The target was the sulfur reduction protein DsrE from an archaeon, possibly a single domain of it; DsrE-family proteins are associated with sulfur metabolism. Every structure and every binding outcome described here was computed, and none was measured in the laboratory.

Target sequence: MKGKEEYIAVVAKDVESQFEALRVALGAVLEEHKSDLYILNHELDFDYMKKICDDCPEEFEDNLEFLTDMRGHLYSNVKENEKYNFTTLSMDEIMKKLKEYNVVIPY

The binder was an antibody Fv, a VH paired with a VL, numbered here sequentially along each chain.

Starting design: VH: EVQLVESGGGLVQPGGSLRLSCAASGFSLSRYVIHWVRKAPGKGLEWVARIVPQFDDTRYADSVKGRFTISADTSKNTAYLQMNSLRAEDTAVYYCSRDLAPGSPYMGYWGQGTLVTVSS VL: DIQMTQSPSSLSASVGDRVTITCRASQDIDNDLAWYQEKPGKAPKLLIYSATTLQSGVPSRFSGSRSGTDFTLTISSLQPEDFATYYCQQVWSLTDTFGQGTKVEIK

Computed backbone of the complex, before any changes:
């Protein structure tokens, strides 16, 4: 796909999905696709991540930074996620944007 | 203090090779994206390559793909640009640069540049 | 590849003038655009990132704006040290692209 990125959206719809969704989005960029992460209908929950493992909250924050460094974008319909550099979009705007991707991976 | 110091430039014949070095200080190379950018005489800035050292993730401009290789040695806190099959149009000042911060993919820090001259 | 078309290629201005430089992206790149200043014999300097955010230490006479795929760098009152070449750069795609540059010269 030289000269044109293939676009992937990874969508997390609840707290239980947030950690794995980011890992999938990051993996896609490492395979030379443009991958964006959508966090819908919840504020990121780092206490939940700590239940997965002690280092999981820090790993998640680092991976958000790496995704952006590799040109992935962070979108949410929850304004409180702006403190983690998410762009807030309405649900209508998100649904329009999701139609522009080659692949949408829901979690 | 963040510093980037390029070295390894010089005069080389077409078809030759050079390796440029970018010695970093004041930060850990492993945490930041490093780029090479060049400026040819009478031309503008051209992005050449980048590396995310944590993942050994590399990207190249089409003009250099297959001929140039970016790499990093985090134990020496140094990035490299191996330039093979050099052409006259590769003549430029080569800068290395670091992104402003993790998650902020803008070139906030630059070295002084090193001159590469490719002439027959 | 995303093309960044910068205009004008050069301009002449006097100290105190308002200077406007435009960069047009060949597709939507959100706010993923930076402006750099380059002077002869010196490395480029980051002025503006994320289309509108002023880099630390850059004088407030510099500003960035966006309208769709058109991005503008404005110098509100040109100073002697502002005679330089200015570049935009997109950071949306997996490969970066600079505009061709705008040289600002003394009238």
């Amino acid at each position: 796909m030289k000269g044109k990125e293939e676009y992937i959206a990874v969508v997390a719809k609840d707290v239980e999905s947030q950690f794995e969704a980011l890992r999938v989005a990051l993996g896609a960029v490492l395979e030379e696709h443009k991958s964006d992460l959508y966090i819908l209908n919840h504020e990121l929950d780092f206490d939940y991540m700590k239940k997965i493992c002690d280092d999981c909250p820090e790993e998640f924050e680092d991976n958000l930074e790496f995704l952006t460094d590799m040109r992935g974008h962070l979108y949410s319909n929850v304004k409180e996620n702006e403190k983690y550099n998410f762009t807030t979009l309405s649900m209508d705007e998100i649904m329009k944007k999701l139609k522009e991707y080659n692949v949408v991976i829901p979690y | 203090e963040v510093q980037l110091v390029e070295s390894g430039g010089g005069l080389v014949q077409p078809g030759g090779s050079l390796r440029l070095s970018c010695a970093a200080s004041g930060f850990s190379l492993s945490r930041y994206v490093i780029h090479w950018v060049r400026k040819a005489p009478g031309k503008g800035l051209e992005w050449v390559a980048r590396i995310v050292p944590q993942f050994d993730d590399t990207r190249y401009a089409d003009s250099v793909k297959g001929r140039f290789t970016i790499s990093a040695d985090t134990s020496k806190n140094t990035a490299y640009l191996q330039m093979n099959s050099l052409r006259a149009e590769d003549t430029a000042v080569y800068y290395c640069s670091r992104d402003l911060a993790p998650g902020s993919p803008y070139m906030g820090y630059w070295g002084q540049g090193t001159l590469v001259t490719v002439s027959s | 590849d995303i093309q960044m078309t910068q205009s004008p290629s050069s301009l002449s201005a006097s100290v105190g003038d308002r200077v406007t430089i435009t960069c047009r992206a060949s597709q939507d790149i959100d706010n993923d655009l930076a402006w750099y200043q380059e002077k002869p014999g010196k490395a480029p300097k980051l002025l503006i990132y994320s289309a509108t955010t002023l880099q630390s230490g850059v004088p407030s006479r510099f500003s960035g704006s966006r309208s769709g795929t058109d991005f503008t760098l404005t110098i509100s009152s040109l100073q002697p040290e502002d005679f330089a070449t200015y570049y935009c750069q997109q950071v949306w795609s997996l490969t970066d692209t600079f505009g061709q540059g705008t040289k600002v010269e003394i009238k």

In the modelled complex, the two chains divided the target surface between them. VH lay over a helical patch of the target. Its V52, Q54, F55 and D57 packed against target residues drawn from L30, F66 and M70, while R59 hydrogen-bonded to the backbone of target V29 and packed on E32. Nearby, VH V33 packed on target D69, and the backbone of G103 hydrogen-bonded to that same residue. D99 placed a second negative charge close to D69, and R50 packed on target R71 although both are positive. VL covered the more polar side. Its D30 and D32 hydrogen-bonded to target Y75 and H73, W92 packed on K34 and H73, L94 packed on E5 and E32, V91 reached R71 through its backbone, and D96 formed a salt bridge with R71. This design was the first reference.

## Candidate 1: VH V33->K/VL V91->Q/VL S93->H

For this triple variant, a large loss in affinity for the target was predicted. The new side chains did find partners. VH K33 formed a salt bridge with target D69, where V33 had only packed; VL Q91 added a hydrogen bond to R71 and kept the backbone one; and VL H93 hydrogen-bonded to E5, where S93 had made little contact. Elsewhere, however, VH V52 lost M70, Q54 lost F66 and F55 lost L30. The likely reason is that the new polar contacts did not repay this lost apolar packing, although the three changes could not be separated. The reference stayed as it was.

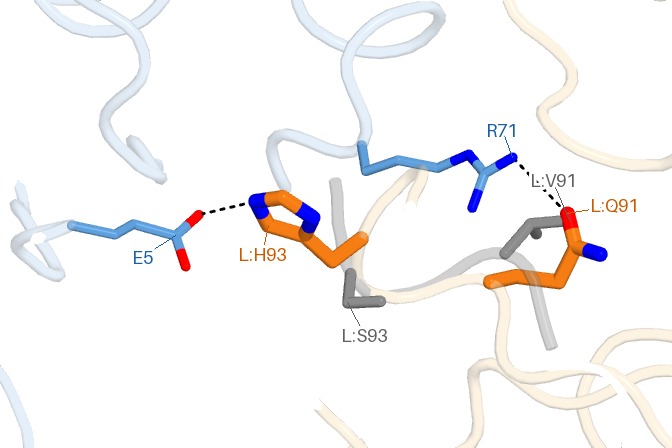
VL S93->H and V91->Q near target E5 and R71, with the old side chains in gray, the new ones in orange and the target's residues in blue. Throughout, dashed lines are the polar contacts of just the one model drawn; the text counts only contacts that most of the models share.

## Candidate 2: VL S93->P

The change S93->P, made alone on the starting design, was predicted to disfavor complex formation strongly. P93 packed on target K34 and R71, more than S93 had managed. Yet the VH contacts from V52 to M70, Q54 to F66 and F55 to L30 were again missing. The local contacts do not explain the result; the losses on the other chain are in keeping with it, but how a VL change led to them is unclear. The reference was retained.

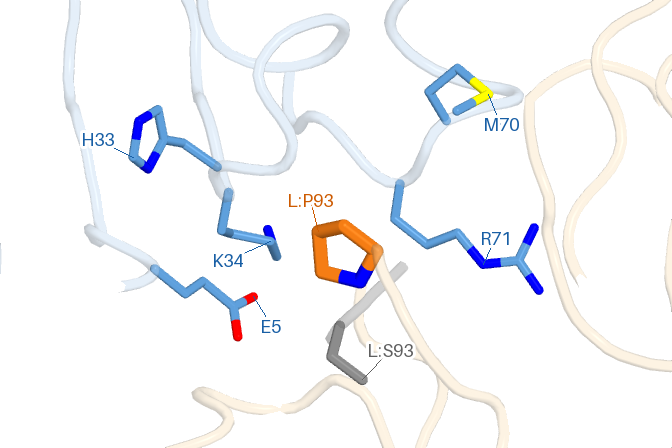
VL S93->P with target E5, H33, K34, M70 and R71, the old binder laid onto the new pose.

## Candidate 3: VH F55->Y/VH G103->A/VL L94->I

Following these three changes, binding to the target was predicted to be greatly reduced. VH F55 had packed on L30, F66 and M70; Y55 kept only F66 and hydrogen-bonded to N63. A103 retained the backbone hydrogen bond to D69 and packed on T68. VL L94 had packed on E5 and E32, whereas I94 made only marginal contact with the target. The added hydroxyl of tyrosine may suit this apolar patch less well than phenylalanine, but the loss cannot be assigned to any one change. The reference was unchanged.

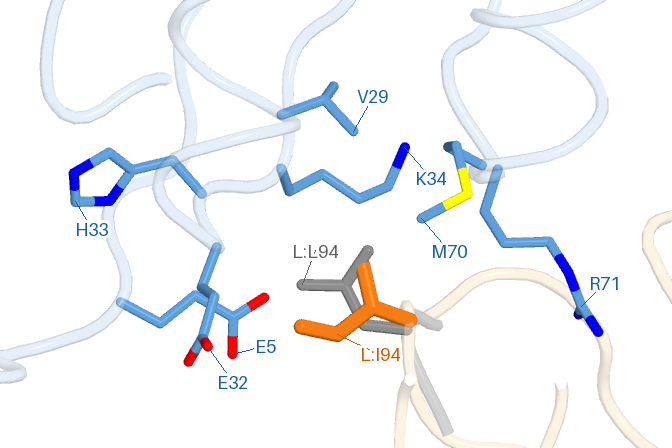
VL L94->I with target E5, V29, E32, H33, K34, M70 and R71.

## Candidate 4: VL D30->E

Introducing D30->E into the binder plainly raised its predicted affinity for the target. D30 had offered one hydrogen bond to target Y75. E30 kept that bond, packed on the Y75 ring and formed a salt bridge with K97. The longer side chain, with its negative charge preserved, probably reached the lysine where aspartate had not. This candidate became the new reference.

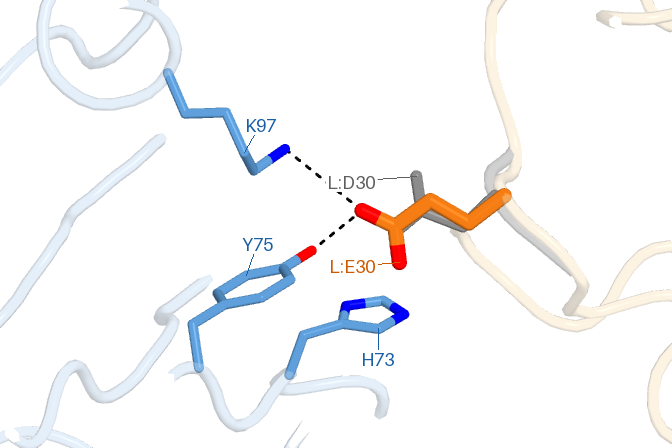
VL D30->E beside target H73, Y75 and K97.

## Candidate 5: VL E30->R

The E30->R variant was built from the new reference, and toward the target it was predicted to be the weaker binder. R30 gave up the contacts with Y75 and K97, packed on Y7 and E100, and formed a salt bridge with E100. The whole pose shifted: VH R50 no longer packed on R71, and V52 lost F66 and M70, though R50 and Q54 gained hydrogen bonds to the D69 backbone and to D62. A positive side chain could not pair with K97, which probably contributed to the loss. E30 was kept.

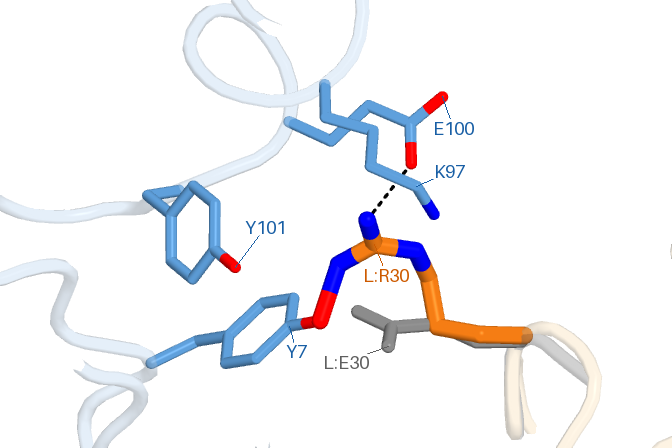
VL E30->R with target Y7, K97, E100 and Y101, the old binder laid onto the new pose.

## Candidate 6: VL E30->I

E30->I, applied to the same reference, was predicted to yield a much looser binder of the target. I30 made only slight contact with H73 and Y75, so the hydrogen bond to Y75 and the salt bridge with K97 both disappeared. The pose shifted here too, and VH V52 and F55 lost their packing on M70. An apolar side chain cannot replace the charge of glutamate, which is the probable cause. The reference still carried E30.

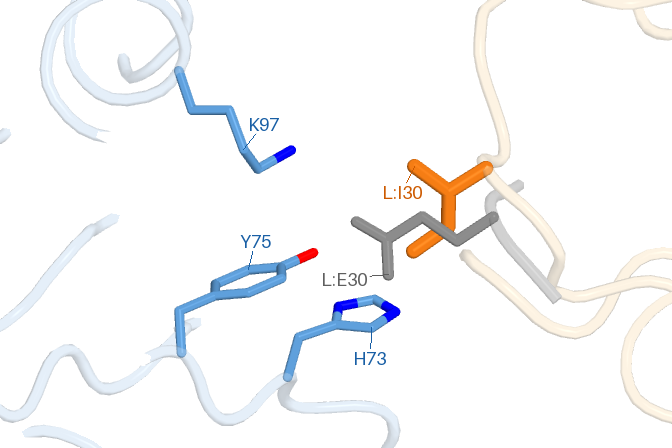
VL E30->I beside target H73, Y75 and K97.

## Candidate 7: VH R50->Y/VH G103->Y/VL W92->H

For this triple variant, a large loss in affinity was predicted. In the reference, R50 packed on target R71, the G103 backbone hydrogen-bonded to D69, and W92 packed on K34 and H73. With the three changes in place, the model did not settle on a reliable arrangement, so the new contacts cannot be read. Two small-to-large or reshaped side chains and a smaller ring were introduced together, and no single one can be blamed. The reference stood.

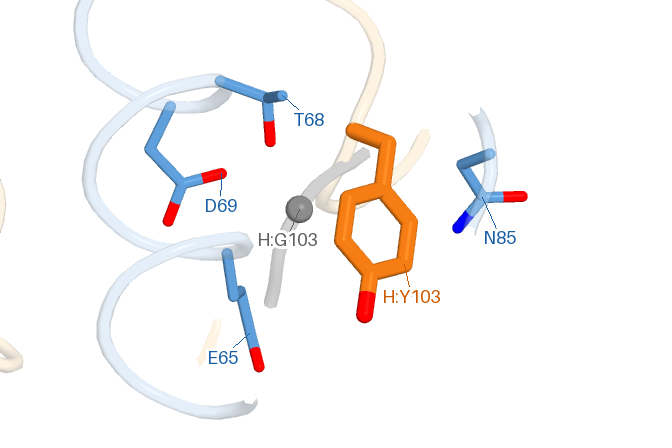
VH G103->Y in the region of target E65, T68, D69 and N85.

## Candidate 8: VH D57->Y

The change D57->Y was predicted to favor complex formation, by a plain margin. D57 had packed on target L30 and M70; Y57 kept both and added V29. In exchange, VH R59 lost its hydrogen bond to the V29 backbone and its packing on E32. A large aromatic ring probably suits these apolar neighbors better than a small charged group, enough to outweigh what R59 gave up. Y57 was carried forward in the new reference, alongside VL E30.

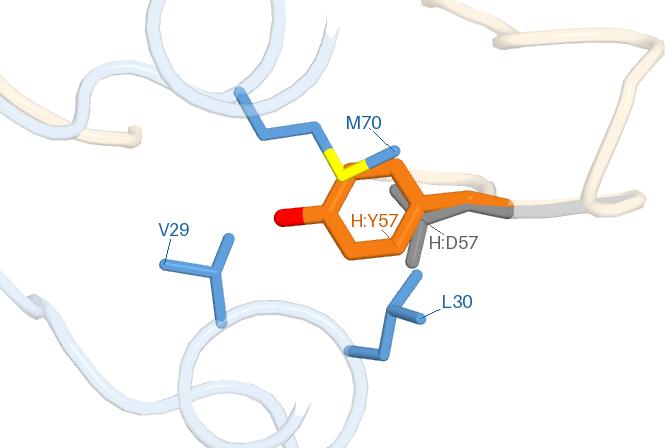
VH D57->Y against target V29, L30 and M70.

## Candidate 9: VH S28->T/VH Y32->R/VL E30->I

Following these changes, binding to the target was predicted to be reduced. Neither VH position 28 nor 32 made a steady contact with the target before or after. VL I30 packed on H73 but lost the Y75 and K97 interactions of E30, and VH R50 no longer packed on R71. The missing glutamate is the likeliest contributor, given the earlier result for E30->I alone, though the combination does not prove it. The reference was not replaced.

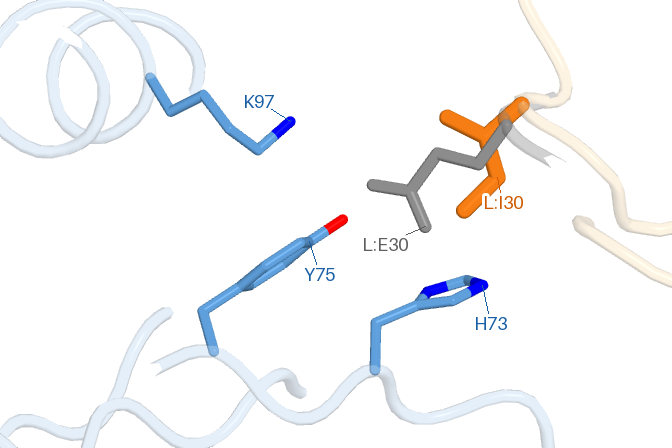
VL E30->I, in the combined variant, beside target H73, Y75 and K97.

## Candidate 10: VH Q54->H/VH D99->N/VH S104->K

Introducing these three changes into the binder plainly raised its predicted affinity for the target. H54 packed on F66 as Q54 had. N99 hydrogen-bonded to target D69, where D99 had set like charges close together, and K104 formed a backbone hydrogen bond to D69. VH F55 also gained L26, while P105 lost T68. Relief of the negative charge facing D69 is a plausible reason, but the gain belongs to the set and cannot be credited to one member. All three changes entered the new reference.

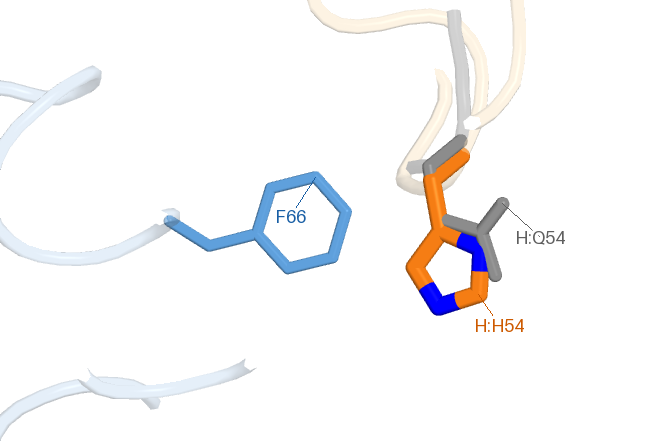
VH Q54->H beside target F66.

## Candidate 11: VH P105->E

The P105->E variant was built from this reference, and toward the target it was predicted to be neither clearly stronger nor weaker. P105 had made only slight contact with T68, D69 and R71. E105 formed a salt bridge with R71, but also lay close to D69, which carries the same charge. Attraction and repulsion may have roughly cancelled. P105 was kept.

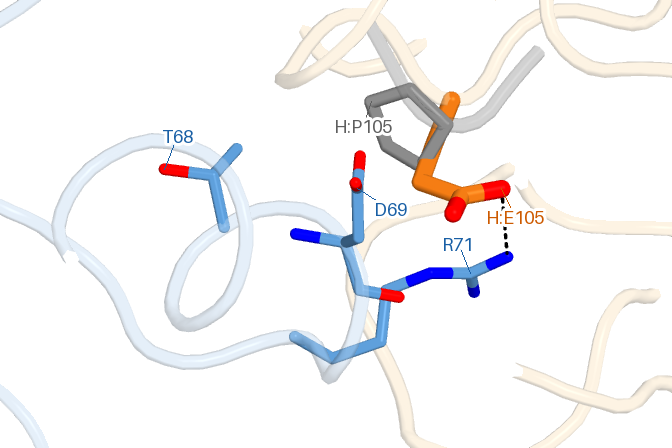
VH P105->E with target T68, D69 and R71.

## Candidate 12: VH S28->T

S28->T, applied to the reference, was predicted to yield a binder about equivalent to it. Neither serine nor threonine touched the target steadily, and a small polar residue had replaced another. The absence of contact fits the absence of effect. S28 remained.

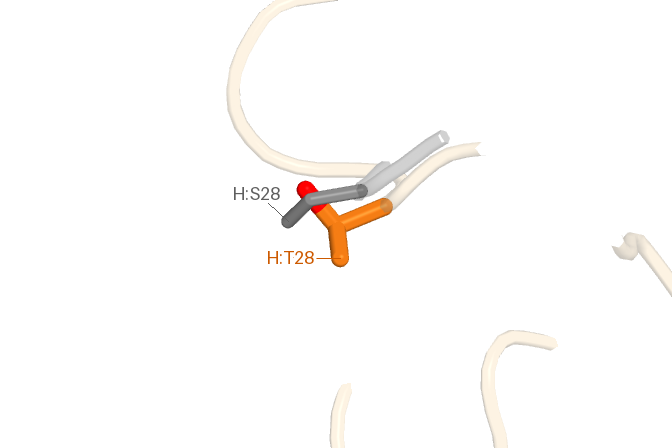
VH S28->T, with no target residue close enough to be drawn.

## Candidate 13: VL T95->D

For T95->D, about the same affinity was predicted as for the reference. Position 95 lacked a steady target contact with either side chain, so the added negative charge had no evident partner. T95 remained.

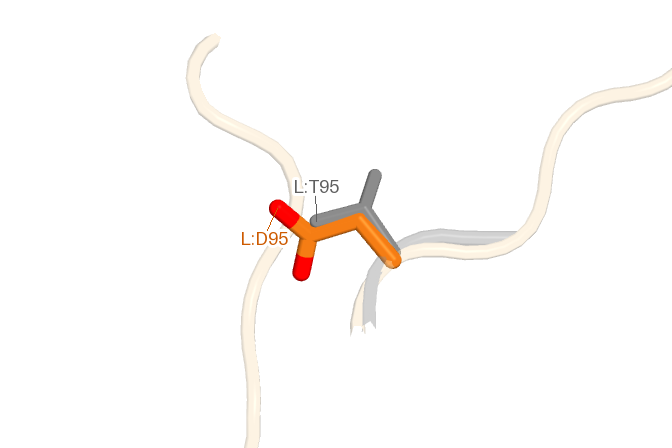
VL T95->D, with no target residue close enough to be drawn.

## Candidate 14: VL S93->D

The change S93->D was predicted to leave complex formation about unaffected. Both residues used their backbone to hydrogen-bond to target R71, an interaction that does not depend on the side chain. Nearby, the W92 backbone gained a hydrogen bond to H73 while D32 lost its own to the same residue. S93 was retained.

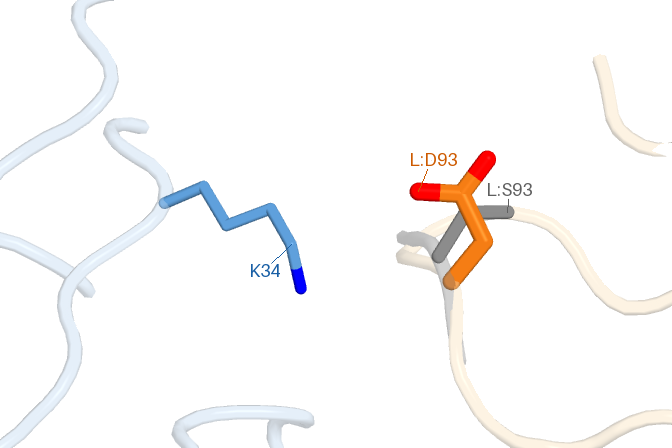
VL S93->D near target K34.

## Candidate 15: VH R50->D

Following R50->D, binding to the target was predicted to be reduced. R50 had packed on R71 despite the like charges; D50 made no steady contact. V52 lost M70, H54 lost F66 and F55 lost L30, although Y57 gained F66. Charge alone would have favored aspartate near R71, so the shorter side chain's loss of packing is the likelier reason. R50 was kept.

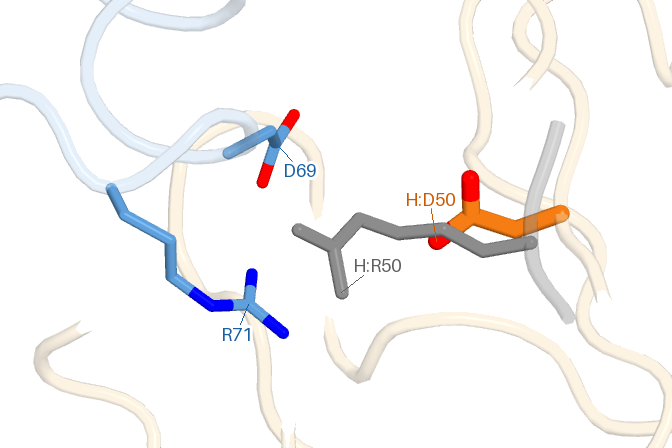
VH R50->D with target D69 and R71.

## Candidate 16: VH V52->T

Introducing V52->T into the binder roughly kept its predicted affinity for the target. V52 had packed on F66 and M70; T52, similar in size but more polar, held F66 and lost M70. P105 gained packing on R71 as VL V91 lost it. The M70 contact of this one residue was apparently dispensable. V52 stayed.

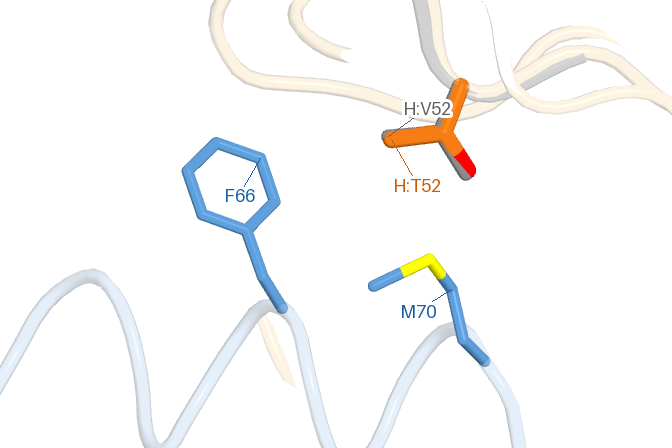
VH V52->T beside target F66 and M70.

## Candidate 17: VL D32->N

The D32->N variant was built from the same reference, and toward the target it was predicted to be about as strong. D32 had hydrogen-bonded to H73, while N32 only grazed it. That hydrogen bond therefore probably contributed little. D32 was retained.

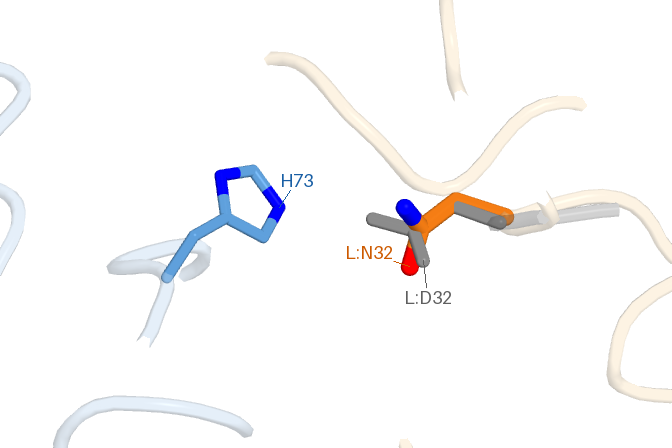
VL D32->N beside target H73.

## The resulting design

The best design overall was the reference set by Candidate 10. It differed from the start by VL D30->E and VH D57->Y/Q54->H/D99->N/S104->K, and was predicted to bind far better than the starting design.

Final design: VH: EVQLVESGGGLVQPGGSLRLSCAASGFSLSRYVIHWVRKAPGKGLEWVARIVPHFDYTRYADSVKGRFTISADTSKNTAYLQMNSLRAEDTAVYYCSRNLAPGKPYMGYWGQGTLVTVSS VL: DIQMTQSPSSLSASVGDRVTITCRASQDIENDLAWYQEKPGKAPKLLIYSATTLQSGVPSRFSGSRSGTDFTLTISSLQPEDFATYYCQQVWSLTDTFGQGTKVEIK

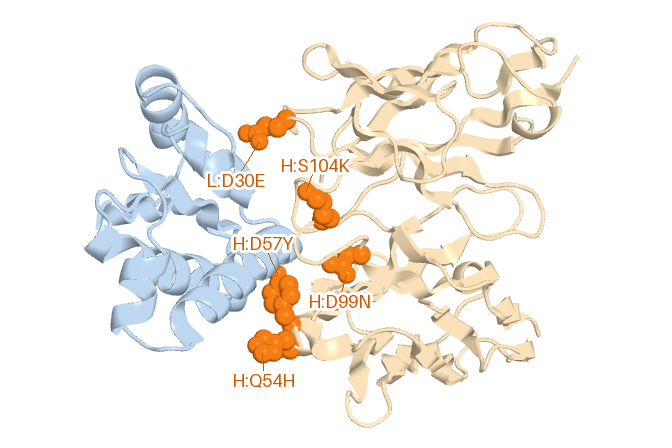
The whole final complex, target in pale blue and binder in pale orange, with the side chains that differ from the start as orange spheres.

## What this target wants from a binder

The predictions favored an apolar, partly aromatic VH surface over target L26, V29, L30, F66 and M70. Tyrosine at VH 57 was the clearest gain there. F55 appeared worth keeping, though its replacement by tyrosine was tried only in company, and position 52 tolerated threonine. Around target D69, they favored easing negative charge: N99 and K104 did well together with H54, their separate shares unknown. Yet a lysine at VH 33 came with a large loss in a triple change, so a new salt bridge was no guarantee. VH R50 was best left alone, since aspartate weakened binding.

On VL, position 30 called for a side chain both long and negative, to reach Y75 and K97; aspartate was weaker, and arginine and isoleucine were worse. Position 93 accepted serine or aspartate but not proline, and D96, never varied, held a salt bridge with R71. Changes at VH 28 and VL 95, away from the target, altered little. Above all, the predictions advised against trading established packing for isolated new polar contacts.